Client: The target is a RuvC-like resolvase: MRILGVDTSLTATGLALIDIATWPPSNPPRQPGEPVSYSAQVVTVGAPKPTKDKTKQAMARRVRTLLSDIEEVFKEDRPEHVGMEALAYGARGEGAWVLPWIFGEVISLTVEYSVPLTVVATKARAKFATGNGNADKQTVLLAVNRLEPEAEVANDNEADAMSVGAVVCQKLGLPIWPVTAYRTDVVSKLGD
The starting minibinder is: MRELSSAARHLLLLLRIFARSRAERNFERRRNGDDDDDDDERRRDAEDARRYARLLRRYEALQ

This is the structural model for those sequences.
């Protein structure tokens, strides 16, 4: 079972590639709250900010480059489910049109490749990682590093992508992190 | 040919994506006449090098 977690950003998109071994079956059988055996790899991709060219077309080329990098995951190792963090309100400047565009194009990729999508609210992601929906980025990063010491999560966008991926895994009945009351609550309140 | 673990396969995919994406951004920067000596560009290049080295170390650790 392959899951992709995504936290969209023009310069620092987080990607979490999660692979769950569903064969051979465990002996004794896994209990519903018991985490599965899995591997997870995280990376940051993104288009650097151009220093001189401020045109809309230059911005669009940056977006297209980022989307091409994201699409390579779909082409080379198609996920069976995608989790994506919802957009936060209040983006300013070029982010006000660019971030919704990137978000919509990732959704379009899931349609193109016929991959189920779950969108996770920012407070739900923070609560899933830490137990606190109001946890700041640094608190989430520390919590995810304790949960994923081997992944060497380097920044908050990678931590957010990993957390969203973990939400999807538990939604699918394949928890990769310990099942707790607050994580169960997050999963019970997910929309499409 | 040896079979790669799932983790190793994912790390190779990410290394290729990252390297291609970085090469495409560098080509675009030169075509547009961007200054390679800019302090912001040097900081970003250093960060990209650290990200690539992190992925490579993890891949090598699985070998």
């Amino acid at each position: 079972m392959r899951i992709l977690g995504v936290d969209t950003s023009l310069t620092a998109t987080g990607l979490a590639l999660i692979d769950i071994a569903t064969w051979p079956p465990s002996n004794p059988p896994r209990q519903p709250g018991e985490p599965v055996s899995y591997s997870a790899q995280v990376v940051t991709v993104g288009a650097p900010k151009p220093t001189k060219d401020k045109t809309k077309q230059a911005m669009a080329r940056r977006v297209r480059t980022l989307l091409s990098d994201i699409e390579e995951v779909f082409k080379e190792d198609r996920p069976e489910h995608v989790g994506m963090e919802a957009l936060a309100y209040g983006a300013r400047g070029e982010g006000a049109w660019v971030l919704p565009w990137i978000f919509g194009e990732v959704i379009s990729l899931t349609v193109e490749y016929s991959v189920p999508l779950t969108v996770v609210a920012t407070k739900a992601r923070a609560k899933f990682a830490t137990g606190n929906g109001n946890a700041d980025k640094q608190t989430v990063l520390l919590a995810v590093n304790r949960l994923e010491p081997e992944a060497e999560v380097a920044n908050d966008n990678e931590a957010d992508a990993m957390s969203v991926g973990a939400v999807v895994c538990q939604k699918l009945g394949l928890p990769i992190w310990p099942v707790t009351a607050y994580r169960t609550d997050v999963v019970s309140k997910l929309g499409d | 040919m040896r079979e790669l673990s799932s983790a190793a396969r994912h790390l190779l995919l990410l290394l290729r994506i990252f390297a291609r994406s970085r090469a495409e951004r560098n080509f675009e920067r030169r075509r547009n006449g961007d200054d390679d000596d800019d302090d912001d560009e040097r900081r970003r290049d250093a960060e990209d090098a650290r990200r690539y080295a992190r992925l490579l170390r993890r891949y090598e650790a699985l070998q």
What is the site like?

Consultant: The target offers hydrophobic strand residues L17, V43 and V45, polar Q41, and an acidic flank of D19, D69, E72, E76 and D77. The binder's first helix makes most contacts, while its second reaches target A151 and E152. All structures and binding effects here are computed, not measured.

Client: The first trial pairs binder mutations L13M and L55E. L13 rests against target E76, and L55 grazes target V42 and V43. What happens?

Consultant: Predicted affinity decreases. The variant has no reliable pose, so neither mutation can be singled out.

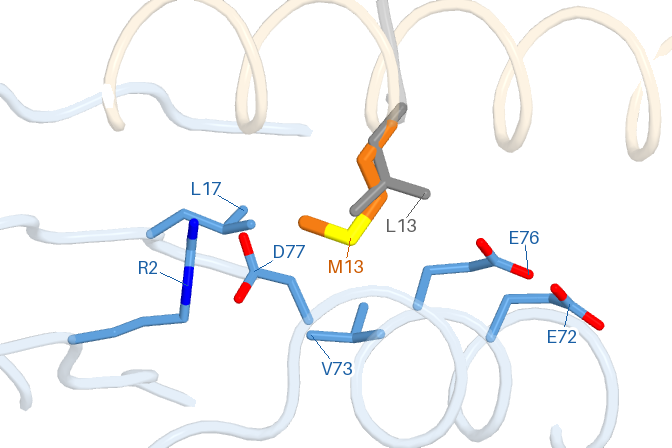
L13M near target E72, V73 and E76, with the old side chain gray, the new orange and target residues blue. Only one of the repeated predictions is pictured each time, with dashes for its possible hydrogen bonds; the discussion ignores those that don't recur across predictions.

Client: What about R16Y with R58L? R16 forms a salt bridge with target E76; R58 hydrogen-bonds to target Q41 and the A151 backbone.

Consultant: The pair is predicted to impair binding, and its placement is uncertain. Losing the arginines' polar contacts is a plausible cause.

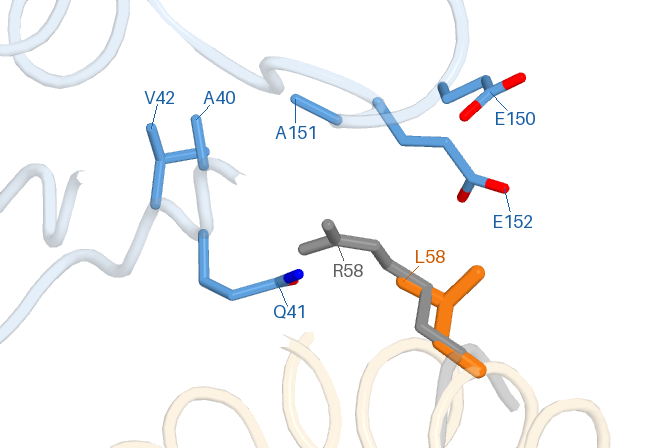
R58L, overlaid on the parent's pose, near target Q41, A151 and E152.

Client: And I17D with R25K? I17 lies against target D69 and E72, R25 against target P48.

Consultant: The predicted effect is negative, with no dependable pose. Aspartate would probably repel those target acids, though R25K may contribute.

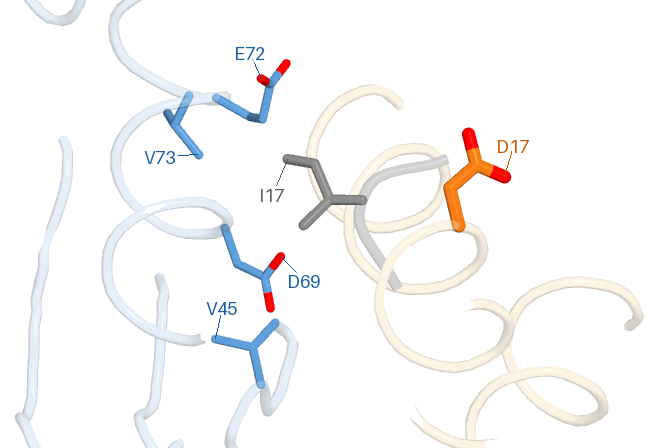
I17D, overlaid on the parent's pose, near target V45, D69, E72 and V73.

Client: Next come R9L and R57E. R9 forms salt bridges with target D19 and D77, R57 with target E152.

Consultant: Predicted affinity decreases, and the new contacts are unclear. Both mutations remove positive charge facing target acids, which may explain it.

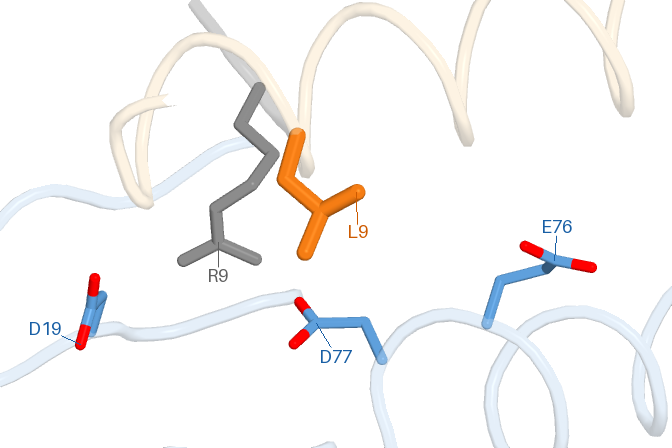
R9L near target D19, E76 and D77.

Client: What does L11Y do alone? L11 touches target Q41.

Consultant: Predicted affinity is about unchanged, so the parent stays. Tyrosine still touches target Q41, and binder H10 gains a hydrogen bond there. Binder R58 loses its own and R57 loses its salt bridge, perhaps cancelling the gain.

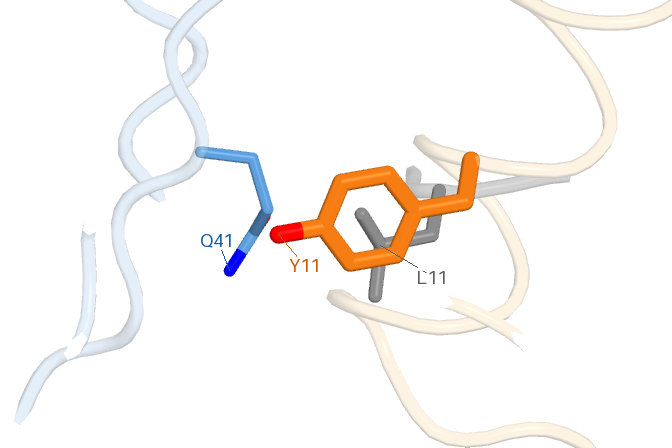
L11Y beside target Q41.

Client: And L13F, at the leucine against target E76?

Consultant: It is predicted to impair binding. No trustworthy pose emerges; the rigid ring may be too bulky here.

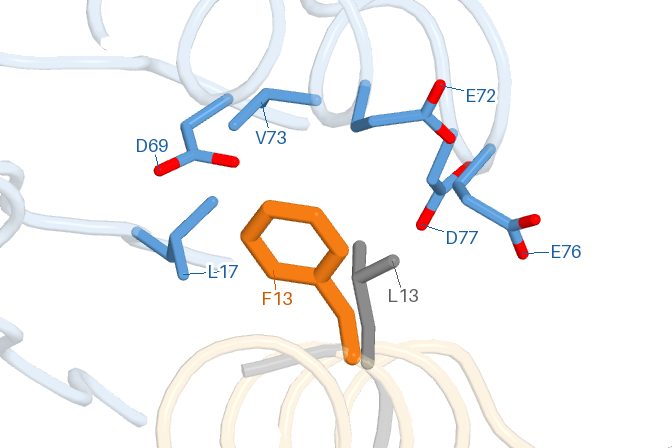
L13F near target L17, E72, V73 and E76.

Client: How about E24M with R58H? E24 grazes target T65, while R58 engages target Q41, A151 and E152.

Consultant: Their predicted effect is negative, leaving the pose unresolved. Histidine may not reach arginine's partners, but its effect is not isolated.

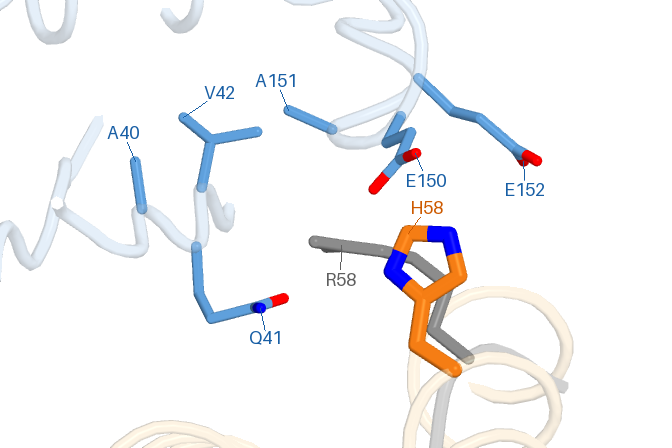
R58H near target Q41, A151 and E152.

Client: I17Q changes only the isoleucine against target D69 and E72. How does it fare?

Consultant: Predicted affinity decreases, without a reliable pose. Since glutamine is uncharged, this suggests the position needs a hydrophobic side chain despite its acidic neighbors.

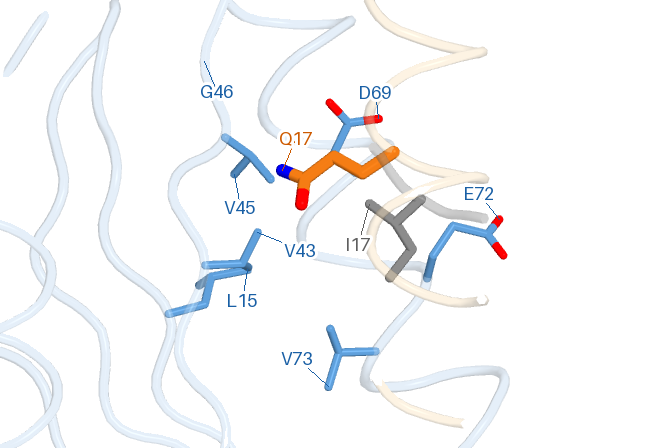
I17Q, overlaid on the parent's pose, near target V45, D69, E72 and V73.

Client: Now H10S with N32D. H10 contacts target L17 and Q41 and hydrogen-bonds to target D77; N32 has no consistent partner.

Consultant: Predicted affinity increases, and this becomes the parent. The pose shifts: binder S10 hydrogen-bonds to target R2 and D19 and still touches target L17, while binder D32 makes a backbone hydrogen bond with target K52. Some salt bridges are lost elsewhere. The smaller serine may let the helix settle differently, but either mutation could be responsible.

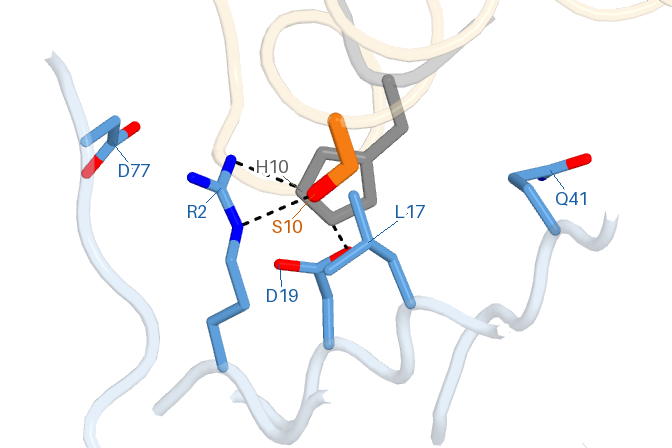
H10S near target R2, L17, D19, Q41 and D77.

Client: What of I17V? In this parent, I17 meets target V45, D69 and E72.

Consultant: The predicted effect is neutral, and isoleucine stays. Valine keeps only target D69, yet a smaller branched hydrophobic residue apparently suffices.

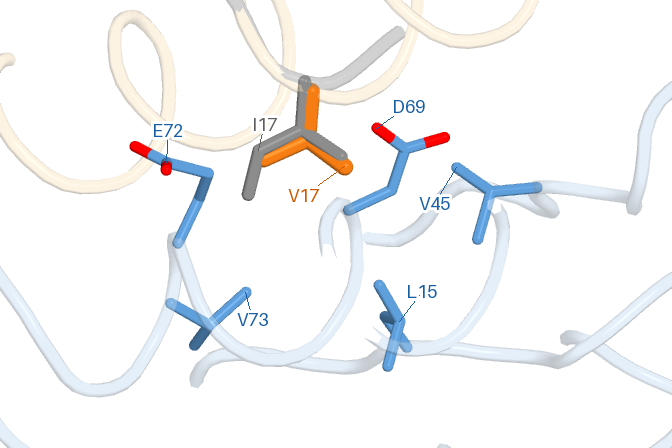
I17V near target V45, D69 and E72.

Client: And S6R with E24N? S6 hydrogen-bonds to target D19 and, via backbone, target R2. E24 touches target T65, close to the similarly charged target D69.

Consultant: Predicted affinity hardly moves, so neither is kept. Binder R6 gains salt bridges with target D19, D77 and E80 but approaches the positive target R2; binder N24 touches target P48. Binder E28 loses its bridge to target R62, so gains and losses may balance.

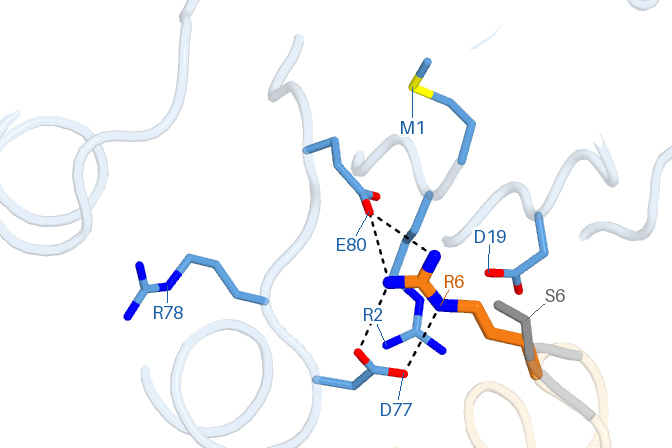
S6R near target R2, D19, D77 and E80.

Client: L13 now lies against target E72 and V73. What does L13W do?

Consultant: Its predicted effect is negative, with no dependable placement. Together with phenylalanine, it suggests little room for aromatic rings.

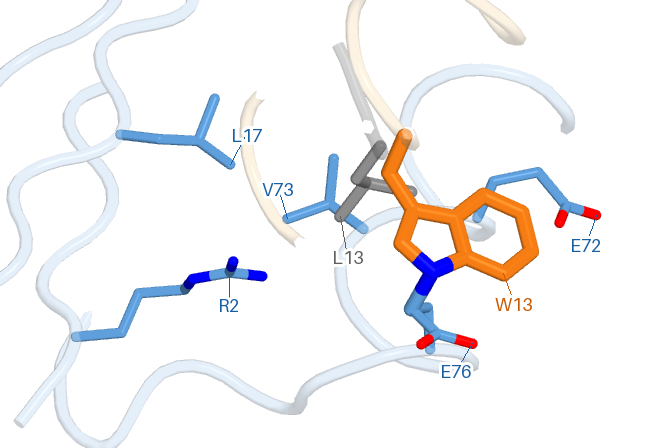
L13W near target E72, V73 and E76.

Client: And A7I, where alanine just brushes target D19 and S39?

Consultant: That is predicted to impair binding. The pose is uncertain, but a larger, branched side chain might crowd the target.

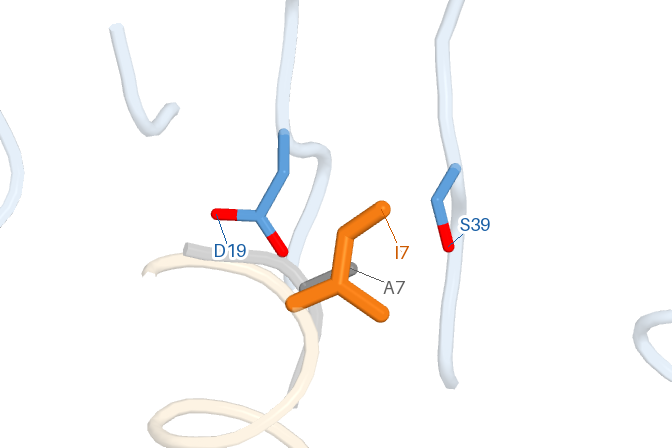
A7I near target D19 and S39.

Client: What about L11Q, at the leucine touching target Q41?

Consultant: Predicted affinity increases greatly, making this the parent. Glutamine still touches target Q41; binder S10 gains contact there too, and binder L14 reaches target V42, while binder S6 loses its hydrogen bonds. An amide may suit this polar neighbor better than leucine or tyrosine, but the contacts do not explain so large a gain.

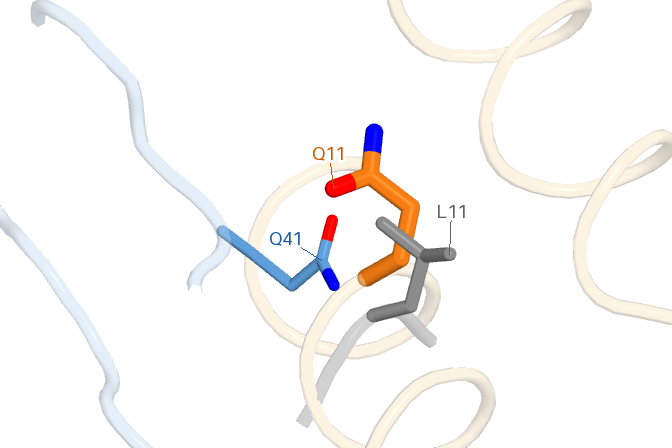
L11Q beside target Q41.

Client: Next is S6P. S6 now simply rests against target D19.

Consultant: Proline is predicted to improve binding and is carried forward. It touches the same residue, so contacts offer little explanation. Its rigid ring may steady the start of the helix.

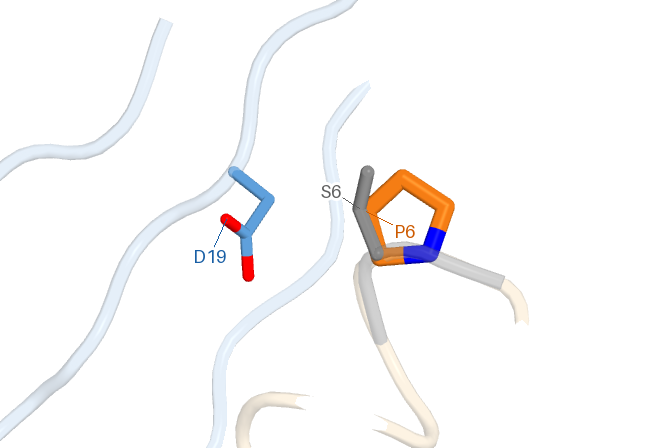
S6P beside target D19.

Client: And E24H with F27E? E24 still touches target T65 near target D69; F27 has no lasting target contact.

Consultant: The predicted effect is positive, and both join the parent. Binder H24 keeps target T65 and hydrogen-bonds to target D69, while binder E27 finds no steady partner. Binder I17 gains target V73, and binder S21 and R25 engage target G46. Replacing repulsion with a hydrogen bond may help, though neither mutation is tested alone.

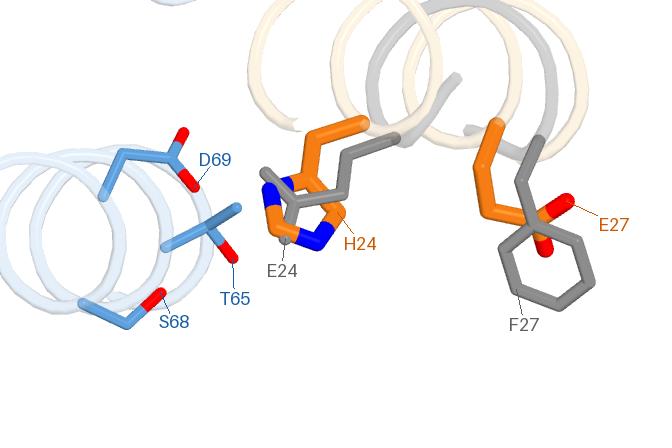
E24H and F27E, with target T65, S68 and D69.

Client: What about I17V with D39E? I17 contacts target D69, E72 and V73; D39 has no steady target partner.

Consultant: Predicted affinity stays about level, so the parent stands. Valine retains only target D69, and binder E39 remains unengaged. Binder L13 picks up target V73, possibly compensating.

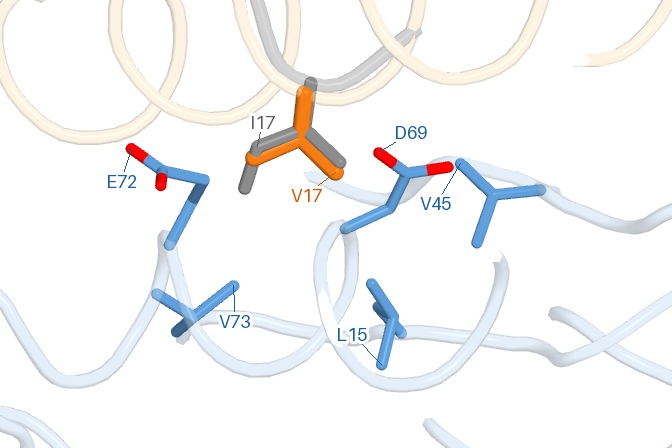
I17V near target D69, E72 and V73.

Client: Which design is best overall?

Consultant: The one carrying S6P, H10S, L11Q, E24H, F27E and N32D, with a confident modelled interface and predicted affinity far above the start: MRELSPAARSQLLLLRIFARSRAHRNEERRRDGDDDDDDDERRRDAEDARRYARLLRRYEALQ

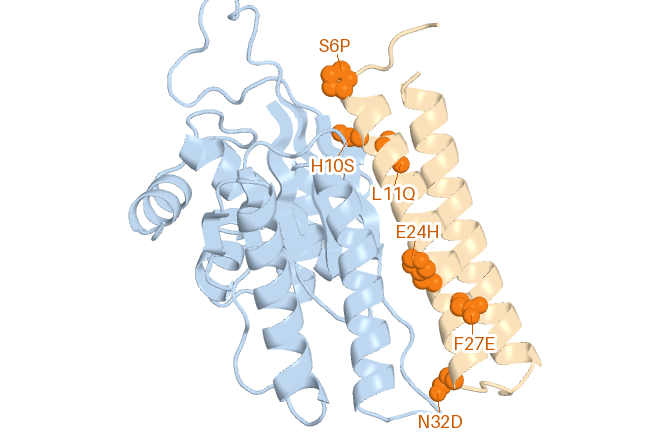
The final complex, with the target pale blue, the binder pale orange and mutated side chains as orange spheres.

Client: So what does this target want from a binder?

Consultant: The predictions favor a hydrophobic center: binder L14, I17, F18 and L55 covering target L17, V42, V43 and V73. Around it, they favor small, polar S10 by target R2 and D19, glutamine at binder position 11 against target Q41, and proline at binder position 6.

Binder R9, R16, R20 and H24 meet the acidic flank, binder E28, D32 and D35 meet basic target R61, R62 and K52, and binder R54 and R58 bond to the target backbone around E150 to E152. Support for binder S10, H24 and D32 comes only from paired mutations.

On the binder, the predictions disfavor aromatics at 13, bulk at 7 and polar residues at 17, where valine is tolerated. Paired trials also argue against replacing the interface arginines.